The starting design is an 87-residue minibinder that lays two helices against a two-component system response regulator from Nitrospirales.

Target sequence: MNSNAENASESPSSGDSSDLPPPRILVVEDDAAAANVLSITLPKLGYVVAGTVSTGEAAIEHMKRERPDLAMMDIRLEGRMDGIKTAQIAQDQFDVPVVYMTAYTGTLAFQCVLGTDPRTQLSKPFTKRDIKAAIDLALSQAKLNNSNPPLAL

Starting design: SPEENETPEERRARLERALNPQLEMFAEYLREQLRENPGGISPEFRRRVEAGKRALRRDVLDQDVSEETRRLAREANRLLEELLRNQ

Predicted complex (target, then binder):
């Protein structure tokens, strides 16, 4: 029996995840000033801005062309498709985890109904630290959930 | 907090001013869910609605809140119950 038990040729130099491509974040926000601030902030935190869109419909069209690693989603969007419905489609059809942005922290009742971890929900105003913590946690949770998808209804 | 000498009743009023818009937004979301799910809701969504109903009772309805806050919470609770009835 012949096995290649040891293969060290692909050891990273000394980094951890720094050799991986940075996560690509889609920003779904109808306030242009808020979207611009996020577009400046996210690269400083080590993410790539995959795009900024102002409606749920545009977010879904973006995901069809290029799936981002995560979407930051304003709960209230103008247009026919609101942020919550858009997020459900992103998660269910595209496997894109979502970090919600809201003007107020919802009640625990609302969070239960949405099925969100409160640590991955951002209440405006939020800091750079808040953004990074929410995104990193949501990406980590998505990796675990994709390993154990729901089986059946 | 900006008010070191805030009385318990002043604190409650402040908290309710922040809470009441959230209850209104919650009710608006629940009305949309009823319109979008006339044939009923999935078992997973049902479990989340049941959890939300328990939290609303524990954190708001069972508390000493103003009549306005109680009215908003009762409306949200009615909508949660209606979602659970739609099979």
């Amino acid at each position: 029996m012949n096995s290649n038990a040891e293969n060290a040729s692909e050891s990273p130099s000394s980094g951890d995840s720094s050799d991986l491509p940075p996560p690509r974040i889609l920003v779904v926000e109808d306030d242009a000033a808020a979207a611009n601030v996020l577009s400046i902030t996210l690269p400083k935190l080590g993410y790539v801005v995959a795009g900024t869109v102002s409606t749920g419909e545009a977010a879904i069209e973006h995901m069809k062309r290029e799936r981002p690693d995560l979407a930051m989603m304003d709960i209230r969007l103008e247009g026919r498709m609101d942020g919550i419905k858009t997020a459900q489609i992103a998660q269910d059809q595209f496997d894109v985890p979502v970090v919600y942005m809201t003007a107020y922290t919802g009640t625990l009742a609302f969070q239960c109904v949405l099925g969100t971890d409160p640590r991955t929900q951002l209440s405006k105003p939020f800091t750079k630290r808040d953004i990074k913590a929410a995104i990193d946690l949501a990406l980590s949770q998505a990796k675990l959930n994709n390993s154990n998808p729901p089986l059946a209804l | 907090s900006p008010e070191e000498n805030e009385t318990p009743e002043e604190r409650r009023a402040r908290l309710e001013r922040a809470l009441n818009p959230q209850l209104e937004m919650f009710a608006e979301y629940l009305r949309e869910q009823l319109r979008e799910n006339p044939g009923g809701i999935s078992p997973e969504f049902r479990r989340r609605v049941e959890a939300g109903k328990r939290a609303l009772r524990r954190d708001v309805l069972d508390q000493d809140v103003s009549e306005e806050t109680r009215r908003l919470a009762r409306e949200a609770n009615r909508l949660l119950e209606e979602l659970l009835r739609n099979q």

The binder's first helix runs across target Arg76, Ile84 and the stretch from Tyr104 to Leu114, while its second rests on target Leu108, Ala109, Cys112 and Val113. All structures here are computed, and each effect reflects a model's assessment of the interface rather than a measurement. Each variant is made from the current lead, the best design so far.

## Variant 1

Problem: Binder Tyr29 rests on target Ile84, Phe110 and Leu114. Binder Glu32 lies near the like-charged target Asp82, and binder Glu36 grazes target Lys85. Are Y29W, E32Y and E36Y together likely to harm binding?

Solution: Yes, they are predicted to be harmful. No reliable pose emerges. Three bulkier side chains may crowd the first helix's binding face, but none can be blamed individually.

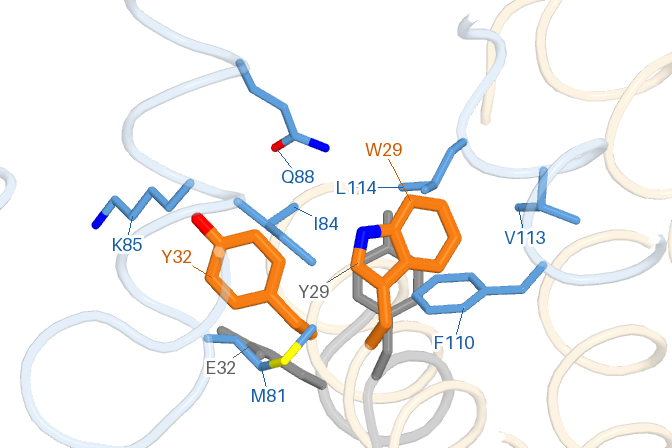
Y29W and E32Y near target Ile84, Lys85 and Phe110, with old side chains gray, new ones orange and target residues blue. Only one of the repeated predictions is pictured each time, with dashes for its possible hydrogen bonds; the description keeps to bonds found in a majority of the models.

## Variant 2

Problem: Binder Ala18, in the first helix, has no lasting target contact. How would A18E change the interaction?

Solution: It is predicted to make little difference. The glutamate forms a salt bridge with target Arg76 and touches target Ala103. Binder Met25 loses target Phe110, however, so gains and losses may cancel.

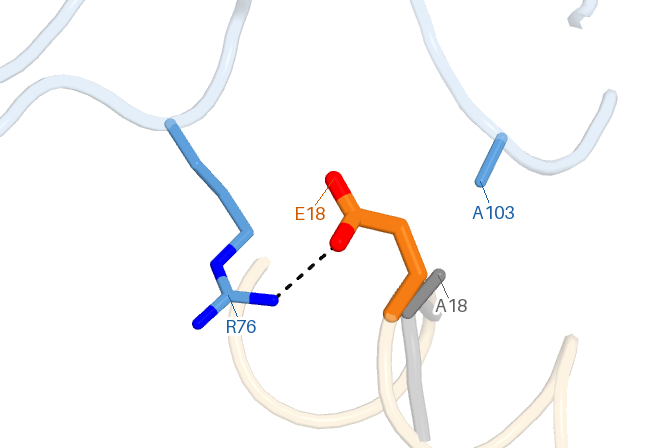
A18E beside target Arg76 and Ala103, with the old binder laid onto the new pose.

## Variant 3

Problem: Binder Leu30, in the first helix, just brushes target Val113. Does L30F make a better or a worse binder?

Solution: A worse binder is predicted. Its placement becomes uncertain, perhaps because the larger, rigid ring disturbs neighbouring packing.

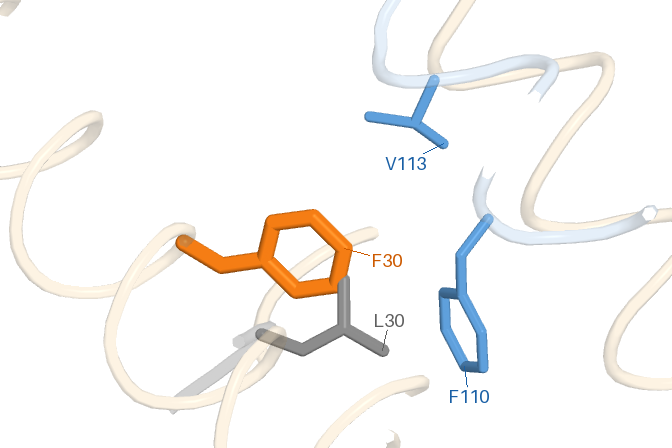
L30F beside target Phe110 and Val113.

## Variant 4

Problem: Binder Phe26, in the first helix, sits against target Ala109, Phe110 and Val113. Assume F26W is introduced. Is binding predicted to drop?

Solution: Yes, it is predicted to drop sharply. No dependable pose is found, suggesting that tryptophan's double ring is too large for this hydrophobic patch.

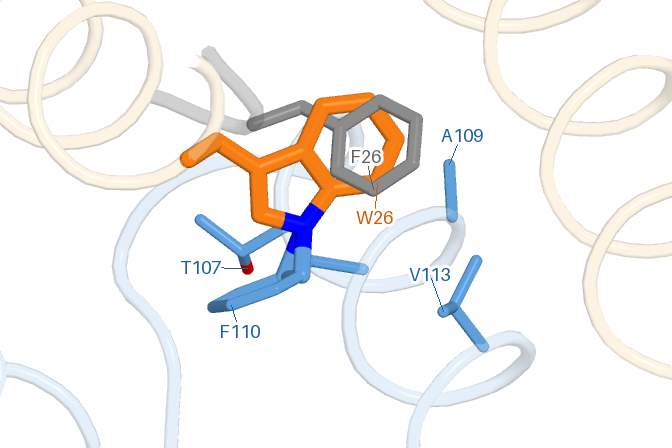
F26W beside target Ala109, Phe110 and Val113.

## Variant 5

Problem: Binder Phe26 and Tyr29 both contact target Phe110, and Ala51, in the binder's second helix, meets target Cys112. Is it correct that F26I, Y29M and A51S together outperform the current lead?

Solution: No, the variant is predicted to underperform badly. Its position on the target is unresolved. Branching at 26, ring loss at 29 or polarity at 51 could each contribute.

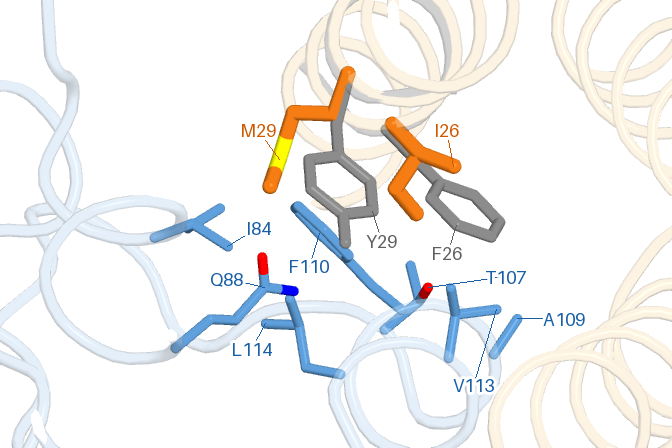
Y29M and F26I laid onto the earlier pose, near target Ile84, Ala109 and Phe110.

## Variant 6

Problem: Binder Gly52, in the second helix, lightly touches target Ala109, Cys112 and Val113. Is G52R likely to harm binding?

Solution: Yes, harm is predicted. There is no convincing pose. Glycine probably permits a close approach that a long, charged side chain obstructs.

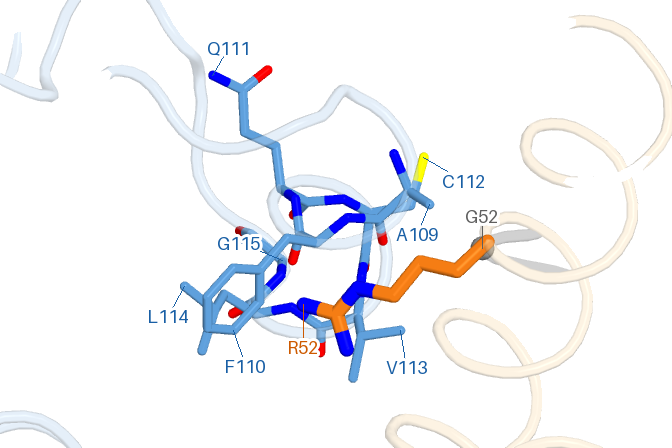
G52R laid onto the earlier pose, near target Ala109, Cys112 and Val113.

## Variant 7

Problem: Binder Phe26 contacts the nonpolar target residues Ala109, Phe110 and Val113. How would F26Y change the interaction?

Solution: It is predicted to weaken it greatly. The complex cannot be modelled with confidence. The added hydroxyl probably lacks both room and a hydrogen-bond partner.

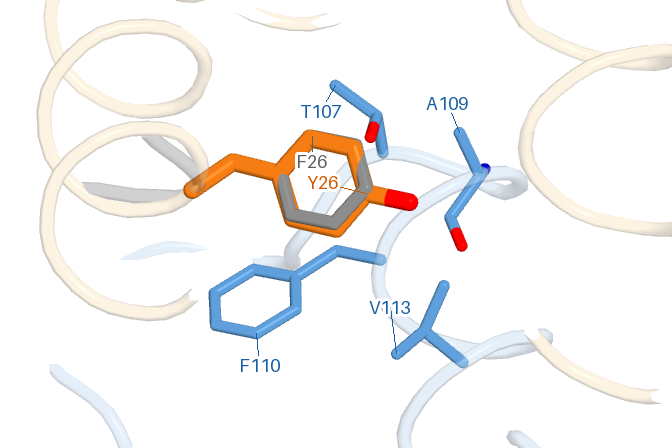
F26Y laid onto the earlier pose, near target Ala109, Phe110 and Val113.

## Variant 8

Problem: Binder Glu36, late in the first helix, only skims target Lys85. Would you expect E36A to give a better or a worse binder?

Solution: Neither; predicted binding stays comparable. Alanine makes no steady contact, suggesting that the glutamate contributes little in this design.

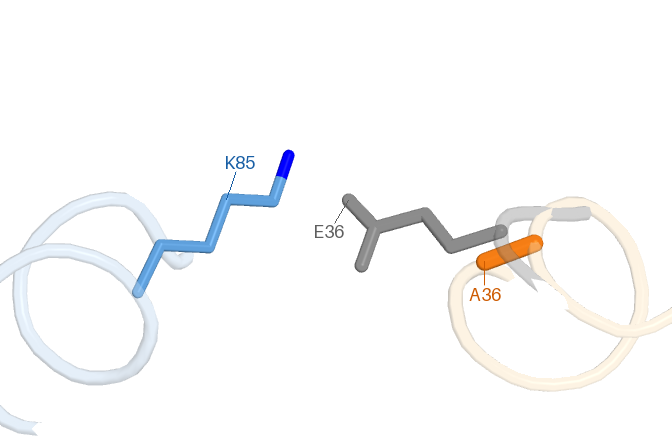
E36A beside target Lys85.

## Variant 9

Problem: Binder Gly52 lies just within reach of target Ala109, Cys112 and Val113. Assume G52Y is introduced. Is binding predicted to drop?

Solution: Yes, a steep drop is predicted. As with arginine, no settled pose results, supporting the inference that a large side chain here holds the helices apart.

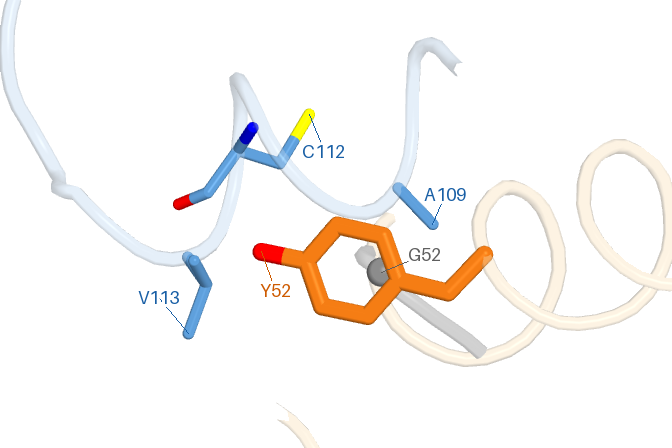
G52Y beside target Ala109, Cys112 and Val113.

## Variant 10

Problem: Binder Glu36 makes marginal contact with target Lys85. Is it correct that E36I outperforms the current lead?

Solution: No, it is predicted to underperform. The pose is uncertain, so contacts offer no explanation. Since alanine is tolerated, isoleucine's branched, greasy side chain is a likelier cause than the lost charge.

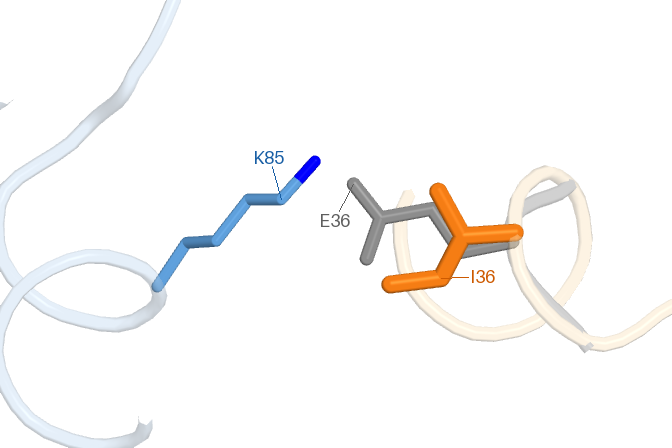
E36I laid onto the earlier pose, near target Lys85.

## Variant 11

Problem: The current lead is still the starting design. Its Pro21 has no steady contact, its Gln22 lies on target Tyr104, Gly106 and Thr107, and its Tyr29 on target Ile84, Phe110 and Leu114. Are P21A, Q22E and Y29F together likely to harm binding?

Solution: No, they are predicted to help, and this variant becomes the current lead. Binder Ala21 grazes target Arg76, binder Glu22 hydrogen-bonds to target Thr105 and touches target Phe110, and binder Phe29 keeps tyrosine's partners. Binder Asp59 gains hydrogen bonds to target Thr107 and the backbone of target Leu108. Removing proline may steady the helix, and removing the hydroxyl may suit the nonpolar patch, but the changes are not tested separately.

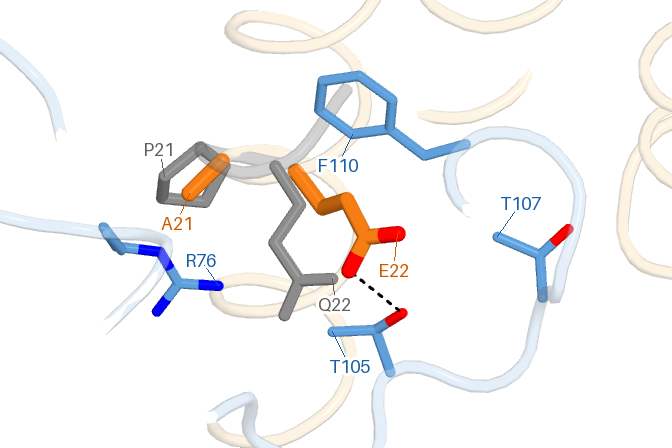
Q22E and P21A near target Arg76, Thr105 and Phe110, with the old binder laid onto the new pose.

## Variant 12

Problem: Binder Arg48, in the second helix, lies along target Val113, Leu114 and Gly115, hydrogen-bonding to the backbone of the first two. How would R48N change the interaction?

Solution: It is predicted to leave it much the same, and the change is not kept. Asparagine still touches target Val113 and Gly115 without those hydrogen bonds, which therefore seem dispensable.

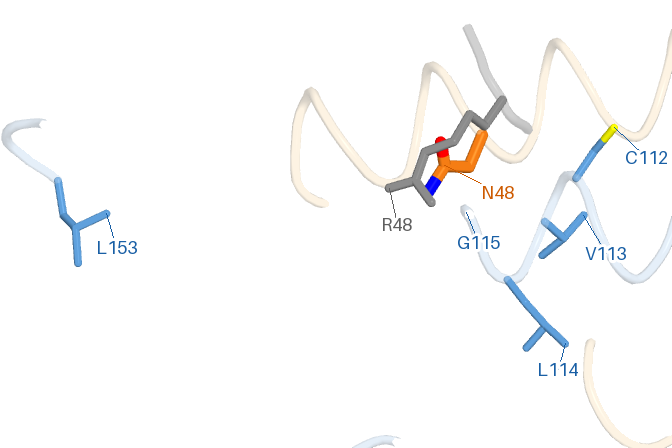
R48N beside target Val113, Leu114 and Gly115.

## Variant 13

Problem: Binder Asp59, in the second helix, hydrogen-bonds to target Thr107 and the backbone of target Leu108. Does D59M make a better or a worse binder?

Solution: A worse one, by prediction. Methionine finds no stable contact, and binder Glu22 loses its hydrogen bond to target Thr105. A short hydrogen-bond acceptor probably fits better where the target's loop turns into a helix.

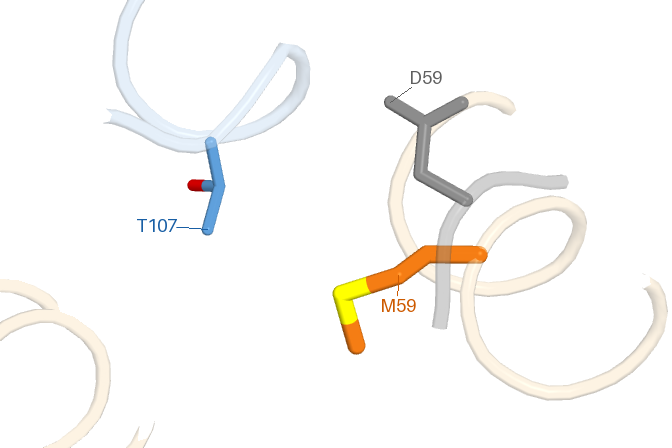
D59M beside target Thr107, with the old binder laid onto the new pose.

## Variant 14

Problem: Binder Phe29 spans target Ile84, Phe110 and Leu114. Suppose F29L is introduced. Is binding predicted to drop?

Solution: Yes, it is predicted to fall a long way. No trustworthy pose remains. Leucine is hydrophobic too, but probably lacks the reach and flat face needed to bridge these residues.

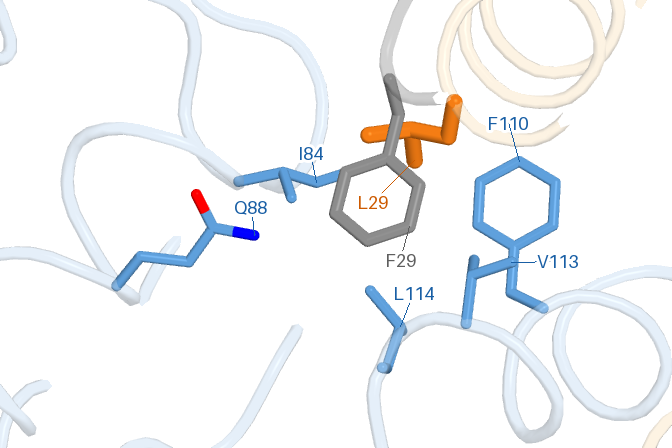
F29L beside target Ile84, Phe110 and Leu114.

## Variant 15

Problem: Binder Ser42, in a loop, has no regular target contact. Binder Arg48 hydrogen-bonds to target Val113 and Leu114, and binder Asp59 to target Thr107 and Leu108. Is it correct that S42G, R48Y and D59G together outperform the current lead?

Solution: No, they are predicted to underperform by a wide margin. The binder cannot be placed reliably. Losing the aspartate plausibly contributes, as in D59M, though the flexible glycines and the tyrosine ring may also matter.

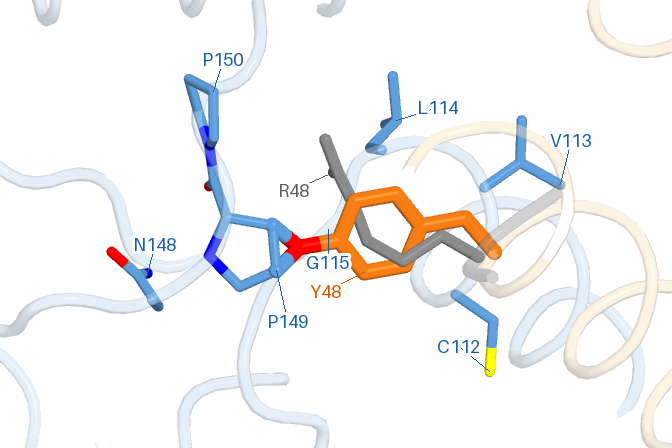
R48Y beside target Val113, Leu114 and Gly115.

## Variant 16

Problem: Binder Leu30, now next to Phe29, still scarcely reaches target Val113. Is L30F likely to be harmful in this setting?

Solution: Yes, it is again predicted to be harmful. The ring contacts target Phe110 and Val113, but the pose shifts. Despite other new contacts, binder Glu22 loses target Thr105 and binder Met25 loses target Phe110. The extra packing apparently does not repay the displacement.

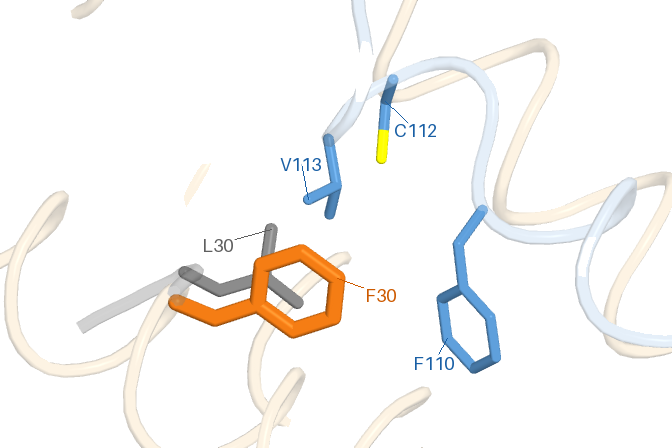
L30F beside target Phe110, Cys112 and Val113.

## Variant 17

Problem: Binder Phe26 still presses against target Ala109, Phe110 and Val113. How would F26M change the interaction?

Solution: It is predicted to strengthen it, and this variant becomes the current lead. Methionine keeps target Ala109 and Phe110, while binder Phe29 picks up target Val113. Binder Asp59 loses its hydrogen bond to target Leu108. A flexible, unbranched side chain may fit this tight spot more easily than a ring or branched isoleucine.

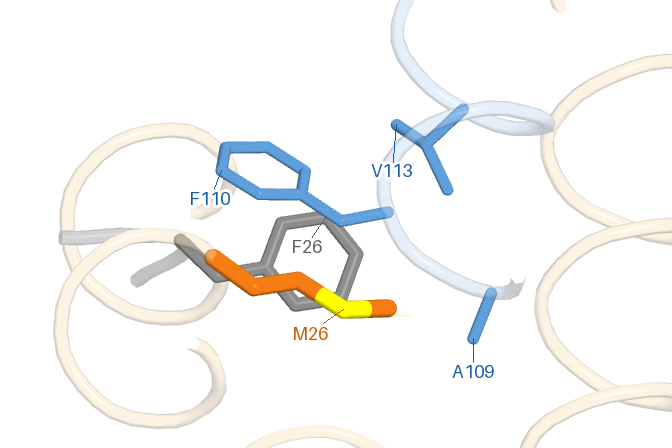
F26M beside target Ala109, Phe110 and Val113.

## Variant 18

Problem: Binder Met25, in the first helix, lies against target Ile75, Arg76 and Phe110. Would you judge that M25H gives a better or a worse binder?

Solution: A better binder is predicted, and the change is kept. Histidine retains those partners, reaches target Ile84 and Tyr104, and hydrogen-bonds to target Asp82 and Tyr104. Binder Asp59 also regains its bond to target Leu108. The polar ring probably suits this partly polar pocket because it can both fill space and form hydrogen bonds.

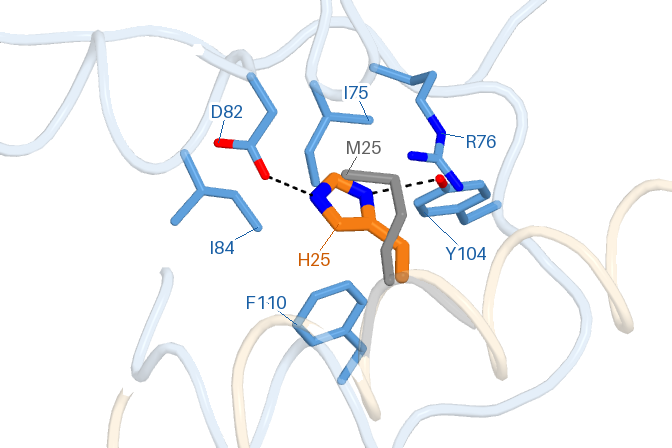
M25H among target Ile75, Arg76, Asp82, Ile84, Tyr104 and Phe110.

## What the target favors

The best design carries P21A, Q22E, M25H, F26M and Y29F. It is predicted to bind far better than the starting design, with a confidently modelled interface.

Final design: SPEENETPEERRARLERALNAELEHMAEFLREQLRENPGGISPEFRRRVEAGKRALRRDVLDQDVSEETRRLAREANRLLEELLRNQ

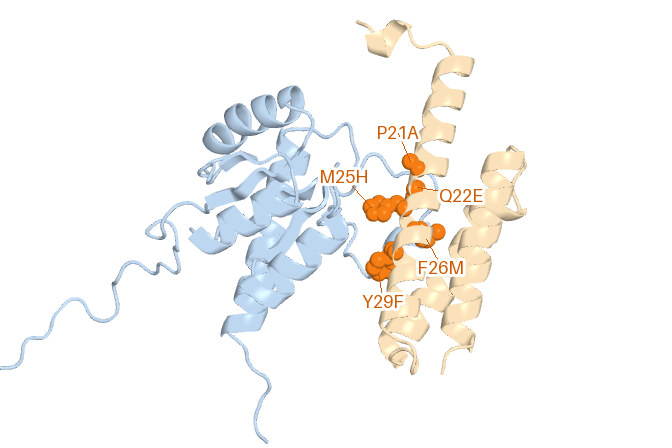
The final complex, with the target pale blue, the binder pale orange and side chains that differ from the start as orange spheres.

The predictions favor a closely fitted hydrophobic centre over target Ile84, Ala109, Phe110, Val113 and Leu114, supplied by a flexible methionine at binder position 26 and a phenylalanine ring at 29. Glycine at binder position 52 appears to let the second helix lie close.

Around that centre, they favor polar groups with specific partners: binder His25 for target Asp82 and Tyr104, and binder Asp59 for target Thr107 and Leu108. Binder Ala21 and Glu22 are supported only jointly with Phe29, and in the final model the glutamate hydrogen-bonds to the backbone of target Gly106. Salt bridges link binder Glu28 to target Arg76, and binder Glu32 and Glu36 to target Lys85. Charge at the rim seems less decisive, however, since A18E, E36A and R48N each leave predicted binding about level.

The predictions argue against large side chains at binder position 52, tryptophan or tyrosine at 26, leucine at 29, phenylalanine at 30, isoleucine at 36, and giving up the hydrogen-bonding aspartate at 59.